Fitting a nanobody to a mixed surface on YtxJ

A surface that mixes greasy side chains with polar groups poses a chemical problem: a binder has to cover the former while replacing the hydrogen bonds that the latter make with water. Here the target is the bacillithiol system protein YtxJ from Bacillaceae, or possibly one domain of it, and the binder is a 113-residue nanobody. All structures and outcomes below are computed predictions, untested by experiment.

Target sequence: MDAVVIQTREEFEQLSNQYQNFILFKHSLTCPISAEAKREFDLFCKETDTPVFILYVQKARDLSNEIAFLYSVKHESPQILIFKNNQVIWSDSHSNIKHDLITRQVEQTLK

Starting nanobody: QVQLQESGGGLVQPGGSLRLSCAASGTINIGAAMGWYRQAPGKERELVASINGNGETRYAESVEGRFTISRDNVKNTLYLQMNSLKPEDTAMYYCRDYGSKSWGQGTQVTVSS

In silico complex, binder last:
Amino acid sequence: MDAVVIQTREEFEQLSNQYQNFILFKHSLTCPISAEAKREFDLFCKETDTPVFILYVQKARDLSNEIAFLYSVKHESPQILIFKNNQVIWSDSHSNIKHDLITRQVEQTLK
Amino acid sequence: QVQLQESGGGLVQPGGSLRLSCAASGTINIGAAMGWYRQAPGKERELVASINGNGETRYAESVEGRFTISRDNVKNTLYLQMNSLKPEDTAMYYCRDYGSKSWGQGTQVTVSS
Repeated sequence: MDAVVIQTREEFEQLSNQYQNFILFKHSLTCPISAEAKREFDLFCKETDTPVFILYVQKARDLSNEIAFLYSVKHESPQILIFKNNQVIWSDSHSNIKHDLITRQVEQTLK
Repeated sequence: QVQLQESGGGLVQPGGSLRLSCAASGTINIGAAMGWYRQAPGKERELVASINGNGETRYAESVEGRFTISRDNVKNTLYLQMNSLKPEDTAMYYCRDYGSKSWGQGTQVTVSS
């Protein structure tokens, strides 16, 4: 499944109203750790039927910081968040973002 | 799911104080933020103050230093202490629970000499 890019608060509100369960990846365009995390995220996306979304921190900084505030999750980049019923139930960051770990977490929390 | 009921609004003179309450019932995610919004006649609803699950707060510039948001997780109640009220604060005030995306029905605050 291809990840849908979001940038604005309105876009995030729309997807969070439409989907009870979804995954958000925060990507930094200038960070090598985030580039590797993006590769792992892309591998996960090929195999999932869960809605997948991405924001680019350089283009969506206000949204990225707002999500951290609203859900009480420390902002990181790169960062992955699993949303279930409008709550962040799991997150991880940096070199911990691996497609096999994401798959396991989705199975344990969303399936 | 979550039902929100505001109270504490009323008529007050400029410079006065009011304390708004928002009682929440149902399943509350205390890790998600709650907030107060307001809407004056003919204007869009605007964020006044918010507090997240860690107790961090944010305020609109127009109310910072005058209003204080707080939350009692035992009573599942959100508060807004409003001091030094101005006529520009006149609005319907709404409670928001971001975890459930619920809104209250609102409580009217009128600041008039």

Numbering runs sequentially along each chain and follows no antibody scheme. At the start, the nanobody's CDR2 loop gathers around target Phe69, CDR1 meets Leu70, Ser72 and Gln87, and CDR3 reaches Leu70, Ser16 and Asn86. At each step, a script mutates the best design so far, called the reference, and the variant is compared with it. All mutations are in the nanobody.

1. Q: Is predicted binding gained or reduced with N52Q? A: Greatly reduced. In the reference, Asn52 of CDR2 rests against target Phe69 and hydrogen-bonds to its backbone. Glutamine offers the same amide one carbon farther out, yet the model cannot place the variant reliably. The longer reach may overshoot the backbone partner.

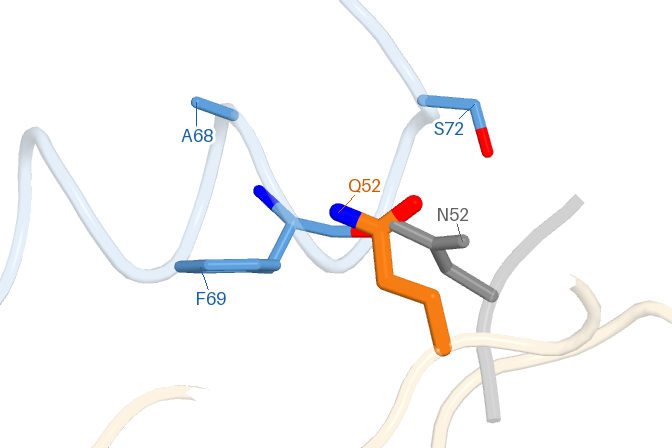
N52Q near target Ala68, Phe69 and Ser72, with the old side chain gray, the new one orange and the target's residues blue. These views use one predicted model apiece and draw its polar contacts as dashes; some don't hold up in repeat predictions, and the text doesn't count them.

2. Q: Should I prioritize S50D/T57K when choosing which binders to make? A: Yes, predicted binding rises, and this becomes the reference. Both positions lie in CDR2. Asp50 sits against target Phe69 as serine did, and Lys57, like threonine, only grazes it. These contacts do not explain the gain, and neither mutation can be credited alone.

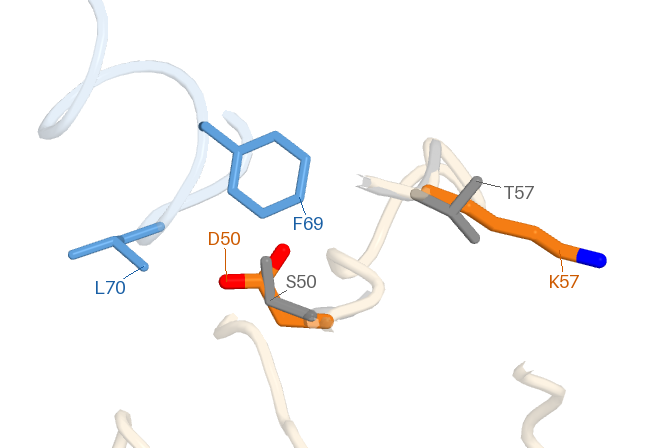
S50D/T57K beside target Phe69 and Leu70.

3. Q: What is the predicted verdict on R58K/K101R? A: Detrimental. In CDR2, Lys58 keeps arginine's contact with target Phe69 but loses its salt bridge to Glu66. In CDR3, Lys101 hydrogen-bonds to target Ser16, whereas Arg101 bonds to the backbone of Ser16 and Asn17. Both swaps preserve charge, so reach and geometry probably matter, though their effects cannot be separated.

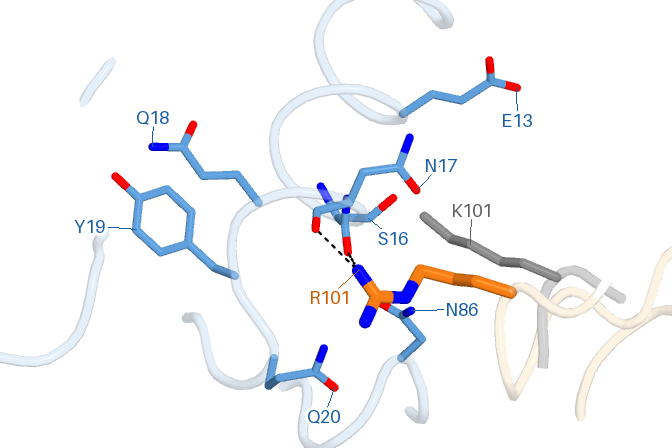
K101R with the surrounding target residues, including Glu13, Ser16, Asn17 and Asn86.

4. Q: Does N54D/R58F/Y98F strengthen or weaken predicted binding? A: It weakens it sharply, leaving no dependable pose. In the reference, Asn54 of CDR2 brushes target Ser72, Arg58 pairs with Glu66, and Tyr98 of CDR3 lies on Leu70. Phenylalanine cannot form a salt bridge, which is one plausible cause, but the added charge at 54 or the missing hydroxyl at 98 could contribute.

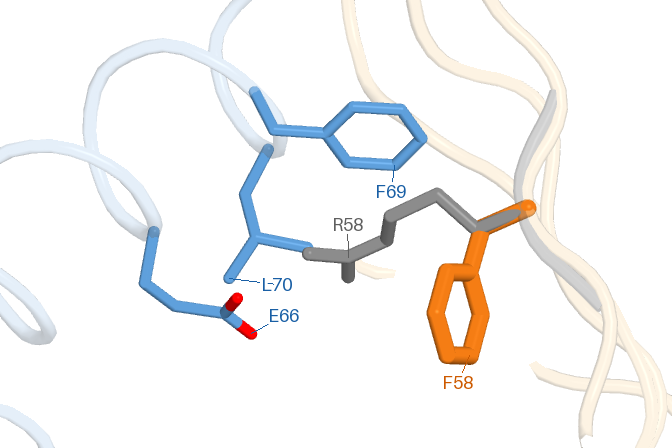
R58F laid onto the earlier design's pose, near target Glu66, Phe69 and Leu70.

5. Q: Is R58S worth prioritizing? A: No, predicted binding falls steeply. Ser58 still touches target Phe69, but the salt bridge to Glu66 is gone. New hydrogen bonds from nanobody Tyr37 and Tyr98 to target Arg9 do not make up the difference. This single mutation isolates Arg58, whose long, charged side chain seems suited to lying along the ring while reaching the acid.

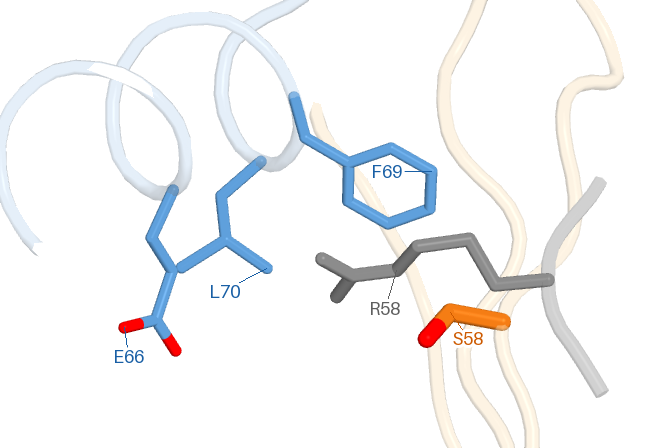
R58S beside target Glu66, Phe69 and Leu70.

6. Q: How is N29D/N52G predicted to fare? A: Very poorly, with no trustworthy complex. Asn29 of CDR1 normally leans on target Gln87, and aspartate puts a charge there. Glycine at 52 removes the side chain that bonds to the Phe69 backbone. That loss fits step 1, although either mutation could be responsible.

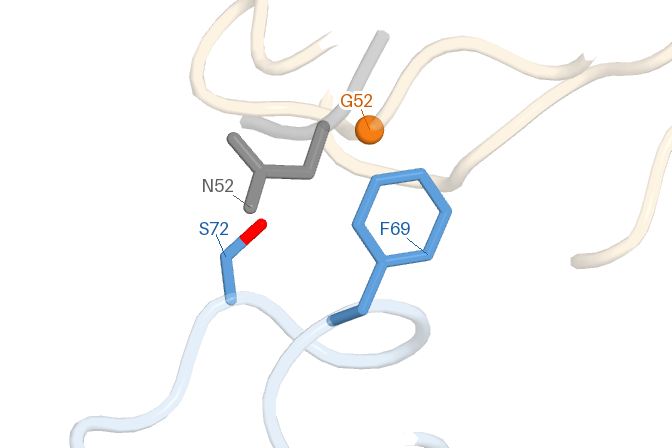
N52G near target Phe69 and Ser72.

7. Q: Is predicted binding gained or reduced with G31I/A33F? A: Much reduced, and the pose becomes uncertain. These CDR1 residues bind through their main chain in the reference: Gly31 to target Ser72, and Ala33 to the backbone of Leu70, whose residue it also nestles against. Such bonds require a close approach, which one or both bulky replacements may obstruct.

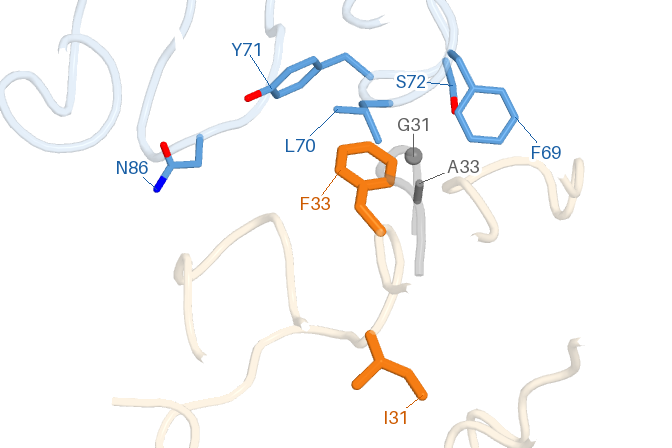
G31I/A33F near target Phe69, Leu70, Tyr71, Ser72 and Asn86.

8. Q: Should A32V move up the list of binders to make? A: Yes, predicted binding improves, and it becomes the reference. Ala32 in CDR1 hardly reaches target Leu70, while valine settles against Tyr71 and Gln87. Nanobody Asn29 also gains a hydrogen bond to Gln87. The two extra methyl groups appear to fill spare room and may steady the loop.

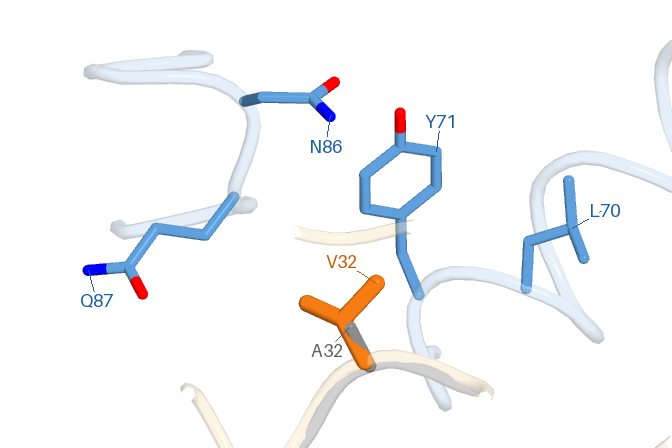
A32V among target Leu70, Tyr71, Asn86 and Gln87.

9. Q: What is the predicted verdict on D50N/N52D? A: Strongly detrimental, with no convincing pose. The pair moves a negative charge between two CDR2 residues that contact target Phe69. Aspartate has asparagine's shape but lacks its hydrogen-bond donor, so Asp52 probably cannot satisfy that backbone. The effect of Asn50 is not isolated.

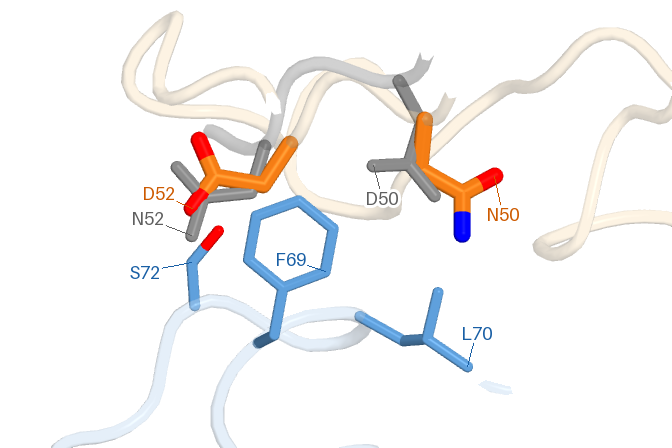
D50N/N52D near target Phe69, Leu70 and Ser72.

10. Q: Does predicted binding rise or fall with N52V? A: It falls a long way, and the model finds no clear placement. Valine could cover part of target Phe69, but its side chain cannot hydrogen-bond to the backbone. Taken with glutamine, glycine and aspartate, this suggests that position 52 needs a donor at just asparagine's length.

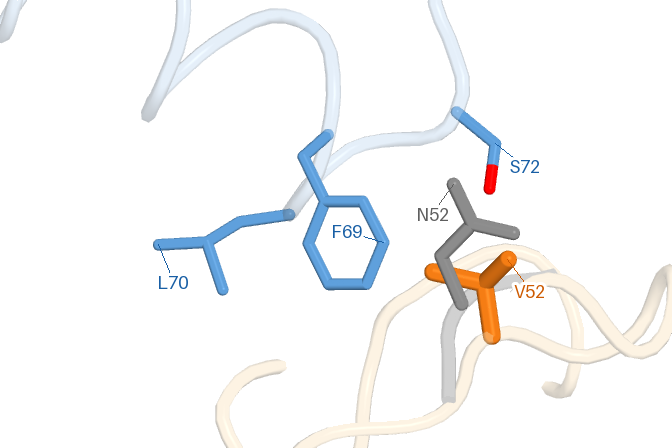
N52V near target Phe69, Leu70 and Ser72.

11. Q: Should I prioritize G31A? A: There is no particular reason to, as predicted binding is about the same. Ala31 keeps glycine's main-chain hydrogen bond to target Ser72, and its methyl adds no contact. Glycine is evidently dispensable here, but the reference stays as it is.

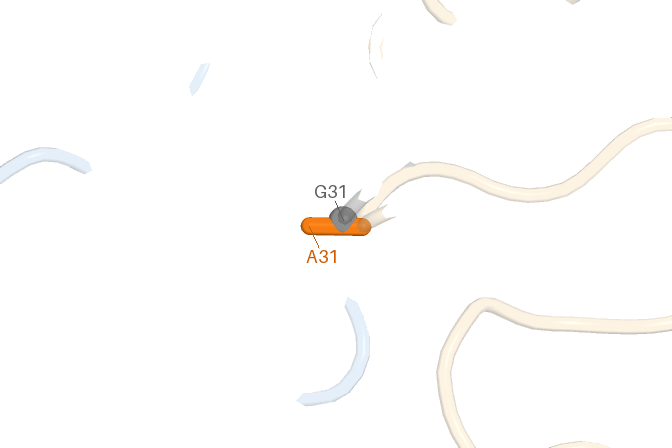
G31A, with no target residue close enough to be drawn.

12. Q: What is the predicted verdict on G31N/A33Q/Y98G? A: Beneficial, and all three are carried forward. Asn31 and Gln33 preserve the main-chain bonds to target Ser72 and Leu70. Gly98 gives up tyrosine's contact with Leu70, but its backbone bonds to target Asn86. Elsewhere, nanobody Asn54 closes against Ser72 and Lys101 bonds to the Ser16 backbone. The gain may reflect a small resettling of the loops, and no one mutation can claim it.

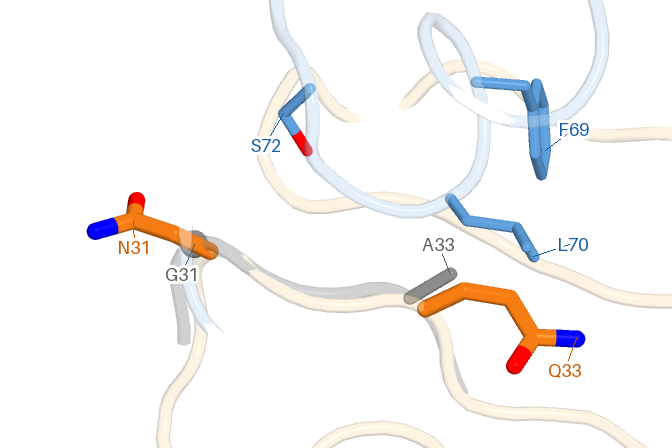
G31N/A33Q beside target Phe69, Leu70 and Ser72.

13. Q: Is predicted binding gained or reduced with I30V/G98Y? A: Gained, making this the reference. Position 30 in CDR1 has no lasting target contact before or after. The restored Tyr98 keeps the main-chain bond to target Asn86, lies against Glu13, Leu70 and Tyr71, and hydrogen-bonds to Glu13. Nanobody Lys101 loses its bond to the Ser16 backbone. A ring with a polar tip suits this mixed patch and is the likelier cause, though Val30 may help indirectly.

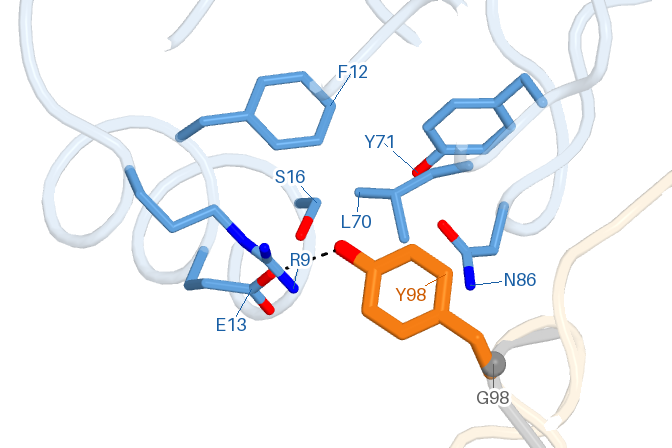
G98Y among target residues including Glu13, Leu70, Tyr71 and Asn86.

14. Q: Does N29D/G53I deserve priority? A: No, predicted binding drops heavily and the pose is unresolved. In the reference, Asn29 hydrogen-bonds to target Gln87, and the backbone of Gly53 in CDR2 bonds to Ser72. Aspartate changes the bonding options at the first site, while isoleucine may crowd or strain the second. Either could explain the loss.

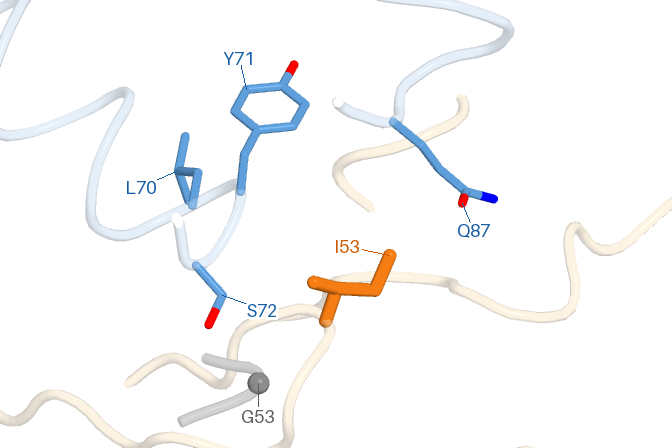
G53I near target Leu70, Tyr71, Ser72 and Gln87.

15. Q: What is the predicted verdict on Y98W? A: Roughly neutral, so tyrosine stays. Tryptophan extends the contact to target Arg9 and Phe12, keeps the main-chain bond to Asn86, and trades the hydrogen bond to Glu13 for one to Tyr71. Nanobody Arg96 replaces Lys101 as Glu13's salt-bridge partner, but comes close to the like-charged Arg9. The gains and costs seem to cancel.

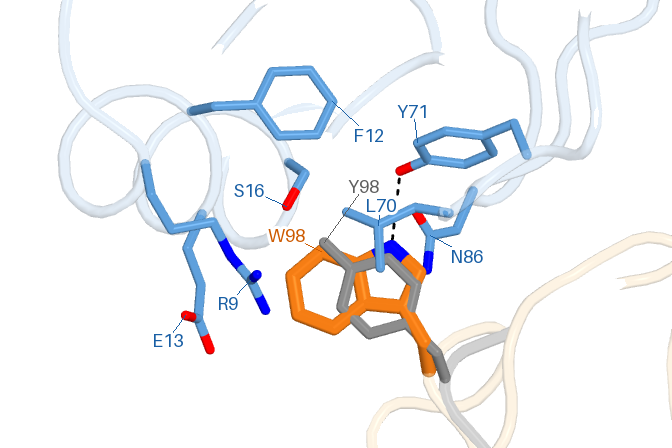
Y98W among target residues including Arg9, Phe12, Glu13, Leu70 and Tyr71.

16. Q: Is predicted binding gained or reduced with N31I? A: Severely reduced, with no reliable docking. Glycine, alanine and asparagine all support the main-chain bond from this position to target Ser72. Isoleucine branches right beside the backbone and may disturb the loop shape that this bond needs. It could also account for the loss in step 7.

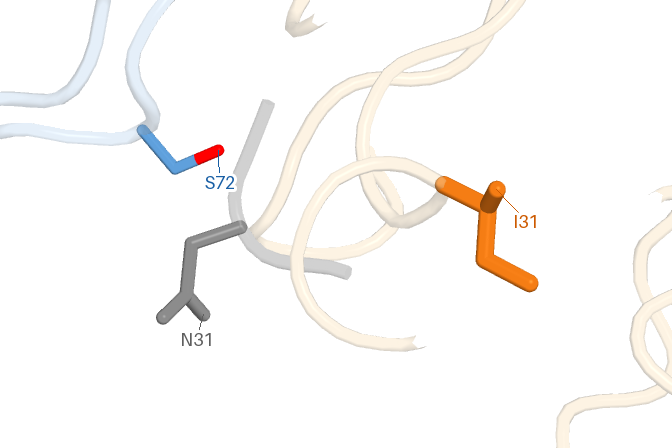
N31I laid onto the earlier design's pose, near target Ser72.

17. Q: Should I put G53H/N54D forward for making? A: No, predicted binding is far weaker. His53 retains glycine's main-chain bond to target Ser72, but Asp54 only skims the serine that Asn54 pressed against. Nanobody Asn31 loses its own bond to Ser72 as well. Added bulk, added charge or both seem to loosen the fit around this residue.

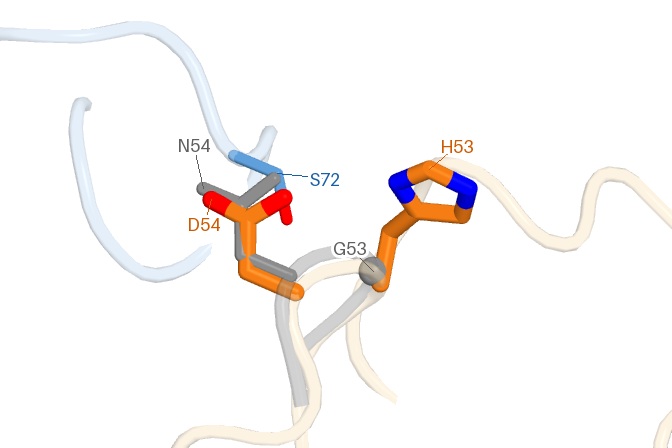
G53H/N54D beside target Ser72.

The best design overall comes from step 13 and carries I30V/G31N/A32V/A33Q/S50D/T57K relative to the start. Its interface is modelled with confidence, and its predicted binding is far better than the starting nanobody's.

Final nanobody: QVQLQESGGGLVQPGGSLRLSCAASGTINVNVQMGWYRQAPGKERELVADINGNGEKRYAESVEGRFTISRDNVKNTLYLQMNSLKPEDTAMYYCRDYGSKSWGQGTQVTVSS

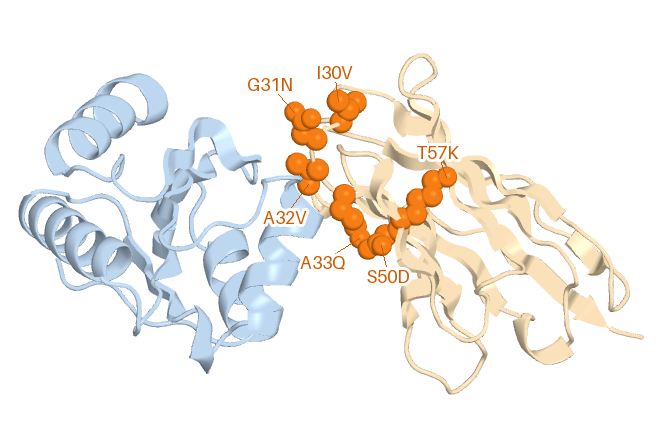
The final complex, with the target pale blue, the nanobody pale orange and the side chains that differ from the start as orange spheres.

What does this target want? The predictions favor a binder that covers target Phe69 and Leu70 while satisfying the polar groups around them. In CDR2, that means Asn52 for the Phe69 backbone and Arg58 for both the ring and Glu66. In CDR1, it means valine at 32 against Tyr71 and Gln87, with the main chain at 31 and 33 free to reach Ser72 and Leu70. In CDR3, tyrosine or tryptophan at 98 suits the patch around Glu13, Leu70 and Tyr71, and Lys101 pairs with Glu13 in the best design.

The predictions argue against replacing Asn52, shortening Arg58 or putting isoleucine at 31. Bulk at 53, phenylalanine at 33 and aspartate at 29 or 54 also look unfavorable, though each appears only alongside other mutations.